The nanobody covers a patch of a Bacillaceae replication-relaxation protein where helices meet a beta strand, a surface that mixes charged side chains with aromatic and other nonpolar ones. All structures and outcomes here come from computation rather than measurement, and real binding may differ.

Target sequence: MKQRDKDIIDALTHFRALNRDQIAELFFSHTKSPSTNANFTLKRLRDRGYIDANINHQPYTYFPKPMRIKKDGQKVNHFLAIADFYIQLKNAGGVKMFHVEPNYTEYVRPDACTIWRKTAWFIEVQCSHYTQKTMSEKMSRYQTYFNSGEWKSLQFQKENSPFPFVWIIGEHQYKIKTDGIRVFQSKSVEDFLMRYVEKKQKELA

Starting nanobody: QLQLVESGGGLVQAGGSMRLSCAASRNVRFSYEGWHRQAPGKQRELVAKIDDDGIYYADSVKGRFTISRDNTKNTVYLQMNSLKVEDTAVYYCAAILSLLGALYWGQGTQVTVSS

Modelled complex:
């Protein structure tokens, strides 16, 4: 088995699910025909029993064996959205760590945690519209986690590192009230960069 | 899939030395490799790490512990000298895969320092 085959299987385990286009972007973007090469490799891995697939709609969705989520469950689109966010960050550069649905604490379960551009981030990917009440309850759990101080034991924290920033990705803008926690909202990684990088460049000019 | 296997733990007298090893099951590129420990009744804490920014040691072990890597064996070591009873803990290795940023933990190895 090729090293890239093992890396693809590891990625499926890590993200719970990936579609063909995501795999093509992650592992075949340097080739002349990324989708074709991905299809060939994924068919071989599936035929040999290393991975599973949902082939009801294009592009196909692939899963590790053993499966970490239900093949046709409601959570598939959630994990695909987390992987899309990772790909956006990877393409922007500066990703050092990306952990999908980390279980660091009983207070709150982020959709992801990442070290991006030397800063720690908790990520909330909005696949469906949360009510303001639901989002406020989630932010309250982050606040309780912050106040507990238990976050200081996170493996990526150094002495005096701040609490990770919280980044809500989605179309809806929420009213956020937190104390000592920085929360950012954007539609995408590109939207975030336009709002904060482009604005900063204008202020320096 | 990728597995981290610790070895080298056990019982040692105070003032003694011990070397822990953490072997990766595949030859992959890591952006982070570290040792953590959890003493009875305490939170898990970072002991030492190697990442793109260099090597870090917790104040409680600085000068006594040394982290190192053997790339030919896919193994990270923690050399522990001048051991104290306070160093008694389960020691875990952790690594972050460069390609995906995926975090992996070993199962842990017990270190017991007797007076």
């Amino acid at each position: 088995m090729k090293q890239r085959d093992k890396d693809i299987i590891d990625a499926l385990t890590h993200f719970r699910a990936l579609n063909r286009d995501q795999i093509a972007e992650l592992f075949f973007s340097h080739t002349k025909s990324p989708s074709t090469n991905a299809n060939f490799t994924l068919k071989r891995l599936r035929d040999r029993g290393y991975i599973d697939a949902n082939i009801n709609h294009q592009p196909y969705t692939y899963f590790p064996k053993p499966m970490r989520i239900k093949k046709d469950g409601q959570k598939v689109n959630h994990f695909l959205a987390i992987a899309d966010f990772y790909i956006q960050l990877k393409n922007a550069g500066g990703v050092k760590m990306f952990h999908v649905e980390p279980n660091y604490t009983e207070y709150v379960r982020p959709d992801a945690c990442t070290i991006w551009r030397k800063t720690a981030w908790f990520i909330e990917v909005q696949c469906s519209h949360y009510t303001q009440k639901t989002m406020s309850e989630k932010m309250s759990r982050y606040q309780t986690y912050f106040n507990s101080g238990e976050w200081k034991s996170l493996q990526f924290q150094k002495e005096n590192s701040p609490f990770p920033f919280v980044w809500i990705i989605g179309e809806h803008q929420y009213k956020i009230k937190t104390d000592g926690i920085r929360v950012f909202q954007s539609k995408s990684v590109e939207d975030f960069l336009m709002r904060y990088v482009e604005k900063k460049q204008k202020e320096l000019a | 899939q990728l597995q981290l296997v610790e070895s080298g733990g056990g019982l040692v007298q105070a003032g003694g030395s011990m070397r822990l090893s953490c072997a990766a099951s595949r030859n992959v590129r890591f952006s982070y490799e570290g040792w953590h420990r959890q003493a009875p009744g305490k939170q898990r804490e970072l002991v030492a790490k190697i990442d793109d920014d260099g090597i870090y040691y917790a104040d409680s072990v600085k000068g006594r512990f040394t982290i190192s890597r053997d790339n030919t064996k896919n193994t990270v070591y923690l050399q522990m000298n001048s051991l104290k009873v306070e160093d008694t803990a389960v020691y875990y290795c952790a690594a972050i895969l460069s390609l995906l940023g995926a975090l992996y933990w070993g199962q842990g190895t017990q270190v017991t320092v007797s007076s």

Residues are numbered sequentially along each chain, not by an antibody scheme, and all mutations are in the nanobody. The starting design, which touches the target mainly through CDR3, is the first lead. Each candidate is built on the current lead and replaces it only if it fares better.

The first candidate carries Leu99Gly and Tyr104Ser in CDR3. Leu99 rests against target Asp7 and hydrogen-bonds through its backbone to target Tyr86, while Tyr104 grazes target Asp10. The pair is predicted to impair binding. No reliable placement emerges, perhaps because the smaller residues give up contact and glycine loosens the loop.

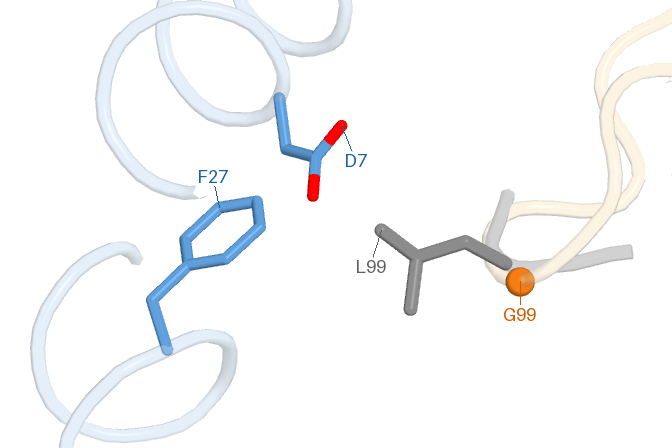
Leu99Gly, with the old residue in gray, the new one in orange, and target Asp7 and Phe27 in blue. Each close-up shows one of several predicted models, with close polar atoms joined by dashes; the text counts only contacts that most of the models share.

Next come Tyr32Asn in CDR1, Asp52Tyr in CDR2 and Leu100Trp in CDR3. Tyr32 brushes target Gln155, Asp52 forms a salt bridge with target Lys96, and Leu100 lies against target Ala11 and His14. The modelled interaction gets weaker, and the binding geometry is uncertain. The lost charge or the bulk of tryptophan could each contribute.

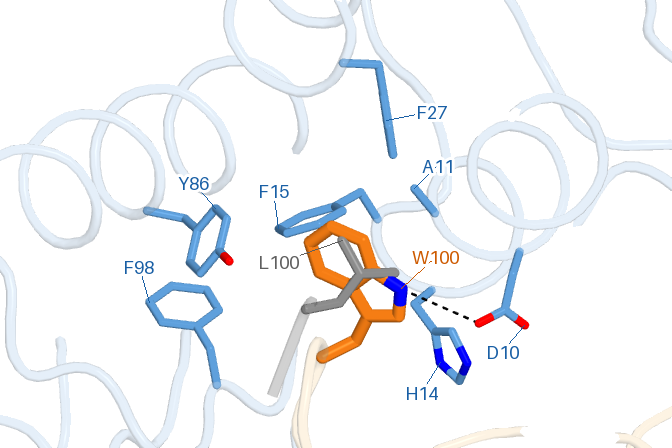
Leu100Trp among target Asp10, Ala11, His14, Phe15 and Tyr86.

Arg26Ser in CDR1 is combined with Ala102Ile and Tyr104Asn in CDR3. Arg26 leans on target Lys6 and pairs with target Asp10, which Tyr104 also skims, and Ala102 sits against target His14. Predicted binding is impaired. The complex is too uncertain to assign contacts, though removing a positive charge beside an acidic residue is a plausible cost.

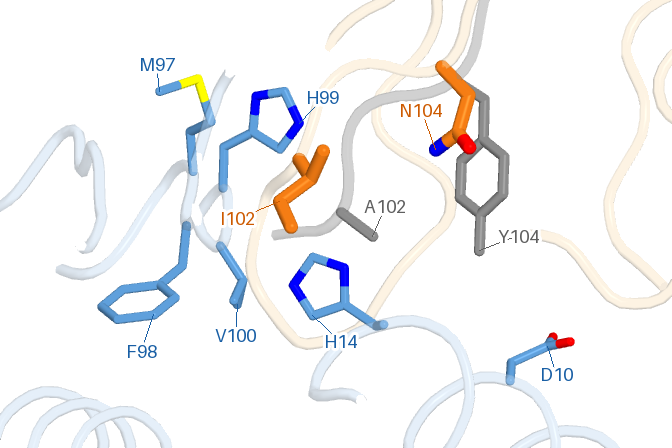
Ala102Ile and Tyr104Asn, laid onto the lead's pose, near target Asp10, His14 and Phe98.

Another candidate pairs Arg26Met with Leu99Ala, changing the side chains that meet target Lys6, Asp10 and Asp7. The modelled interaction weakens, so the starting design remains the current lead. No dependable pose is found. Methionine cannot form a salt bridge and alanine has little reach, so the hold on the target's N-terminal helix may suffer at both positions.

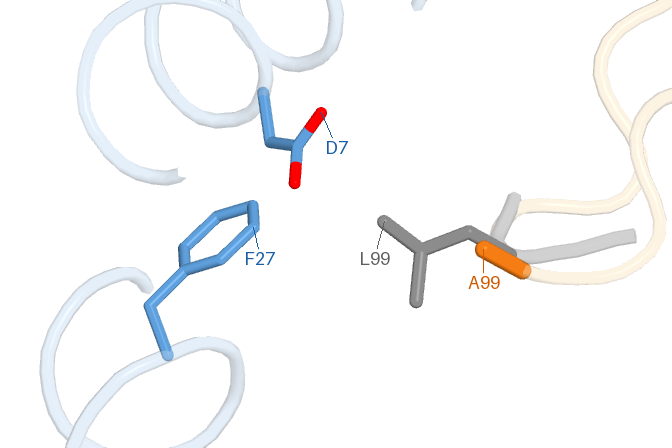
Leu99Ala beside target Asp7 and Phe27.

Asp52Glu lengthens the acid that pairs with target Lys96, and Leu97Ser changes a CDR3 residue with no lasting target contact. Together they are predicted to improve binding, and this candidate becomes the current lead. Glu52 keeps the salt bridge and also lies along the lysine, while Ser97 still has no steady partner. The extra reach may help, but so might an effect of serine on the loop.

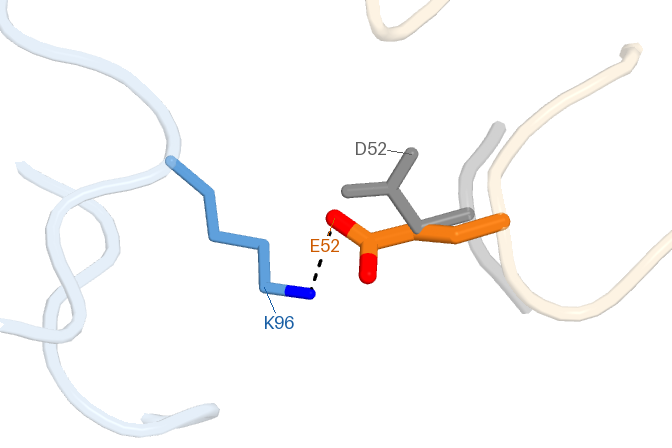
Asp52Glu next to target Lys96.

Ile96Lys and Leu99Asn make two CDR3 positions polar. Ile96 contacts target Met97, and Leu99 meets target Asp7 and Tyr86. The modelled interaction gets much weaker, with no trustworthy arrangement of the partners. Lost nonpolar packing is a likely cause, and the new lysine may also be repelled by target Lys96.

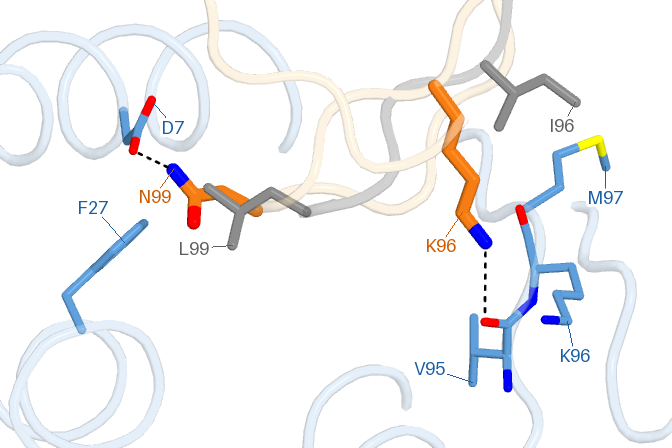
Ile96Lys and Leu99Asn with target Asp7, Phe27, Lys96 and Met97.

The next mutations are Glu52Gln and Gly101Asp. Glu52 holds the salt bridge to target Lys96, and Gly101 in CDR3 makes only a backbone-to-backbone hydrogen bond with target Phe98. Predicted binding improves greatly, and both pass into the current lead.

Asp101 keeps the backbone bond, forms a salt bridge with target Lys90, hydrogen-bonds to target Tyr86, and nestles against that tyrosine and target Val95 and Met97. Gln52 only grazes target Lys96. Elsewhere, the backbone of binder Ser98 bonds to target Lys90, Leu100 reaches target Asp10, framework Arg44 meets target Gln155, and binder Asp59 is no longer near the like charge of target Glu159. The contacts suggest that aspartate fills a site with polar partners that glycine leaves unused, although the two mutations are not tested separately.

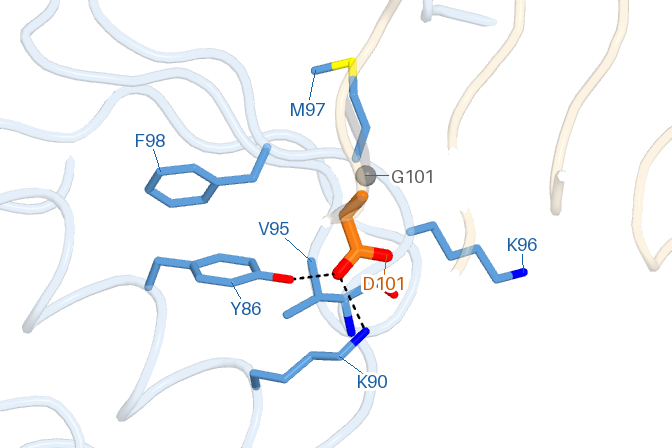
Gly101Asp among target Tyr86, Lys90, Val95, Met97 and Phe98.

Arg26Lys is tried with Lys49Gln in CDR2. Arg26 now pairs with both Asp7 and Asp10 of the target and rests on target Lys6, while Lys49 skims target Lys158. This is predicted to impair binding. Lys26 retains only the bridge to target Asp10, Gln49 stays marginal, and binder Leu100 loses a backbone bond to target Tyr86. Arginine's broad guanidinium group probably spans the neighbouring acids better than lysine's amine.

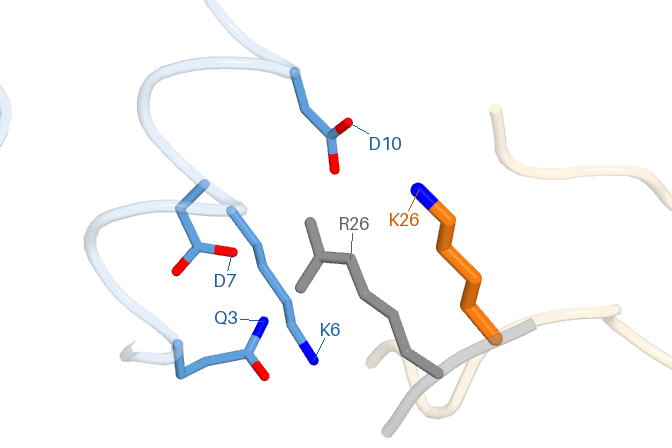
Arg26Lys facing target Gln3, Lys6, Asp7 and Asp10.

Asn27His in CDR1, Lys49Glu and Asp101Trp follow. Asn27 and Lys49 lightly touch target Gln3 and Lys158 respectively, whereas Asp101 is bonded to target Tyr86, Lys90 and Phe98. The modelled interaction becomes far weaker, and the nanobody cannot be placed with confidence. Tryptophan lacks the charge and may be too large for the aspartate's site.

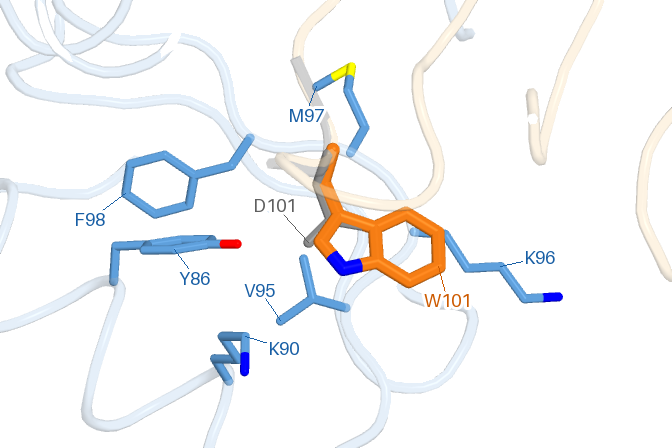
Asp101Trp with target Tyr86, Lys90, Val95 and Phe98.

Arg26Glu reverses the charge facing target Asp7 and Asp10, and Ala102Phe enlarges the residue on target His14. A large loss of binding is predicted. Glu26 has no stable contact, as expected if the acids repel it. Phe102 spreads over target Ala11, His14 and Phe15, but binder Leu99 leaves target Phe27, Leu100 leaves target Asp10, and the backbone bond to target Lys90 shifts from Ser98 to Leu99. The ring may be displacing the loop.

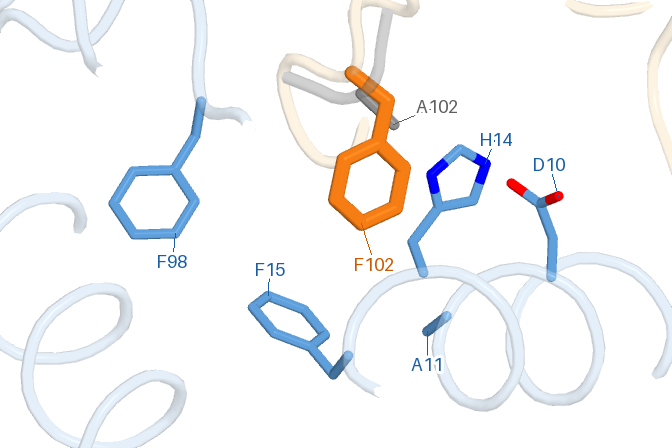
Ala102Phe near target Ala11, His14 and Phe15.

Ile96Tyr and Asp101Phe put aromatic rings into CDR3. Ile96 lies against target Lys96 and Met97, and Asp101 links target Tyr86 and Lys90. The modelled interaction weakens sharply and yields no credible pose. Crowding along the target strand and loss of the aspartate's polar bonds are both possible reasons.

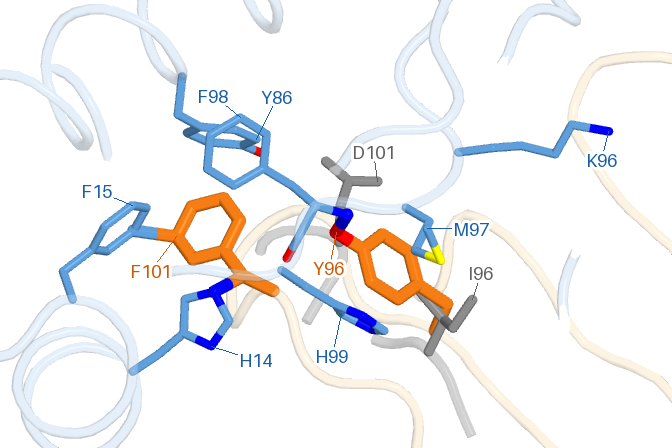
Ile96Tyr and Asp101Phe alongside target Tyr86, Lys96, Met97 and Phe98.

Gln52Asp and Tyr56Phe in CDR2 come with Leu103Ile in CDR3. Gln52 hardly reaches target Lys96, Tyr56 has no regular partner, and Leu103 rests on target Met97. Binding is predicted to improve, and the current lead takes all three. Asp52 restores the salt bridge to target Lys96, Phe56 makes no steady contact, and Ile103 just brushes target His99. The recovered charge pair is the most visible explanation, though its share is not isolated.

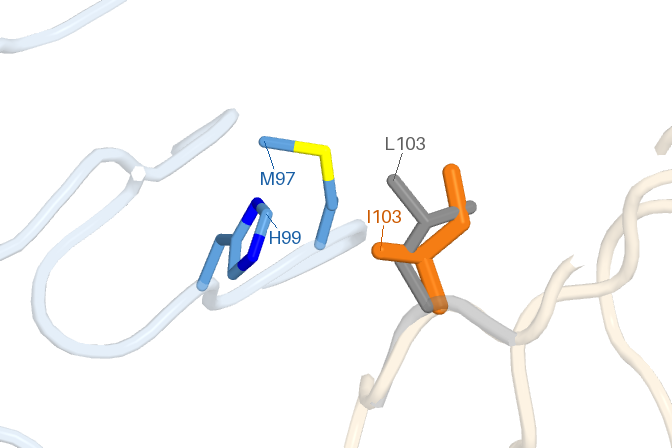
Leu103Ile beside target Met97 and His99.

Leu99Phe and Leu100Phe replace adjacent leucines whose backbones bond to target Tyr86. Leu99 contacts target Asp7 and Phe27, and Leu100 contacts target Asp10 and Ala11. The modelled interaction gets much weaker. Phe100 adds packing against target His14, Phe15 and Tyr86, but Phe99 loses both target Phe27 and its backbone bond. The rings may keep the loop from seating well even though one touches more surface.

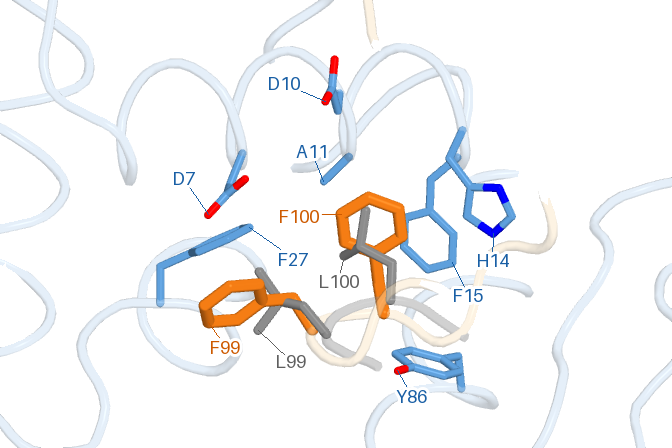
Leu99Phe and Leu100Phe among target Asp7, Asp10, His14, Phe27 and Tyr86.

Leu100Tyr changes that same leucine on target Asp10 and Ala11, while Asp101Glu extends the acid held by target Tyr86 and Lys90. The combination is predicted to impair binding. Glu101 preserves the polar bonds but no longer packs against target Tyr86. Tyr100 reaches target His14, Phe15 and Tyr86 yet loses its backbone bond, and binder Leu99 slips off target Phe27. Added bulk at either position may shift the loop.

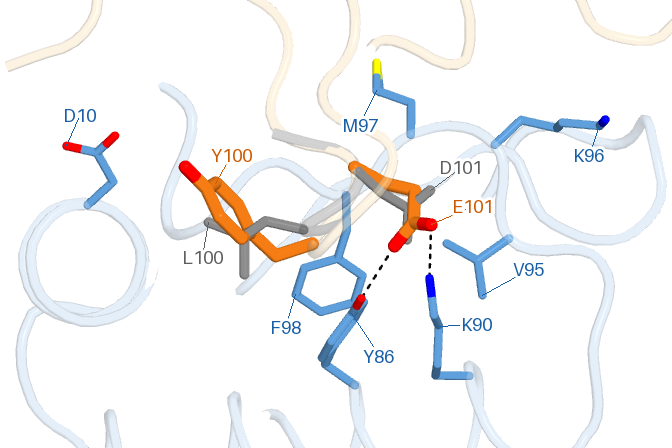
Leu100Tyr and Asp101Glu with target Asp10, Tyr86, Lys90 and Met97.

Asn27Tyr is paired with Asp101Leu. Asn27 now makes a backbone hydrogen bond to target Gln3, and Asp101 engages target Tyr86, Lys90 and the strand. Predicted binding is greatly impaired. Tyr27 only skims target Gln3. Leu101 keeps the strand contacts but loses target Tyr86 and Lys90, and binder Ser98 also lets go of that lysine. Since leucine is close to aspartate in shape, this suggests that the carboxylate matters, although Asn27Tyr may share the cost.

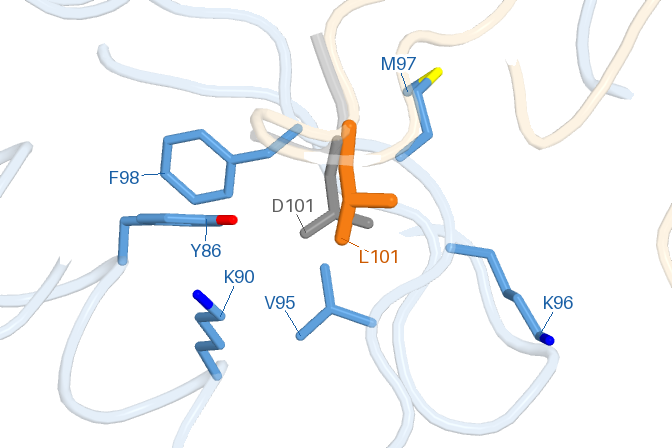
Asp101Leu among target Tyr86, Lys90, Val95, Met97 and Phe98.

The best design overall is the lead formed by Gln52Asp, Tyr56Phe and Leu103Ile. With position 52 back at aspartate, it differs from the start by Tyr56Phe, Leu97Ser, Gly101Asp and Leu103Ile. Its modelled interaction is much stronger than the starting one, and its interface is predicted with moderate confidence.

Final nanobody: QLQLVESGGGLVQAGGSMRLSCAASRNVRFSYEGWHRQAPGKQRELVAKIDDDGIFYADSVKGRFTISRDNTKNTVYLQMNSLKVEDTAVYYCAAISSLLDAIYWGQGTQVTVSS

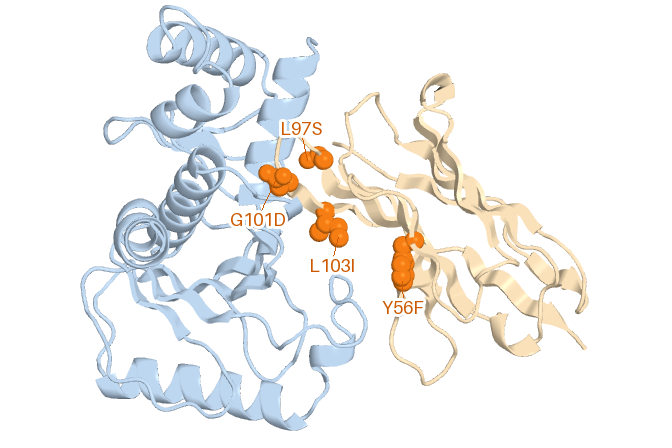
The final complex, with the target in pale blue, the nanobody in pale orange, and side chains that differ from the start as orange spheres.

Against this target, the predictions favor an interface carried by a closely fitting CDR3. Binder position 101 suits a short acid that engages target Lys90 and Tyr86 while its backbone pairs with target Phe98. Around it, modest aliphatic side chains are preferred: Ile96 on target Met97, Leu99 on target Asp7 and Phe27, Leu100 on target Asp10 and Ala11, and Ala102 on target His14. On the flanks, the predictions favor complementary charges, with arginine at binder position 26 for target Asp7 and Asp10, and an acid at 52 for target Lys96.

Candidates fare worse when they replace binder Arg26, shrink Leu99 or make it polar, or put aromatic rings at binder positions 96 and 99 through 102, even where the rings add contacts. Because every candidate combines mutations, these preferences for single positions remain inferences.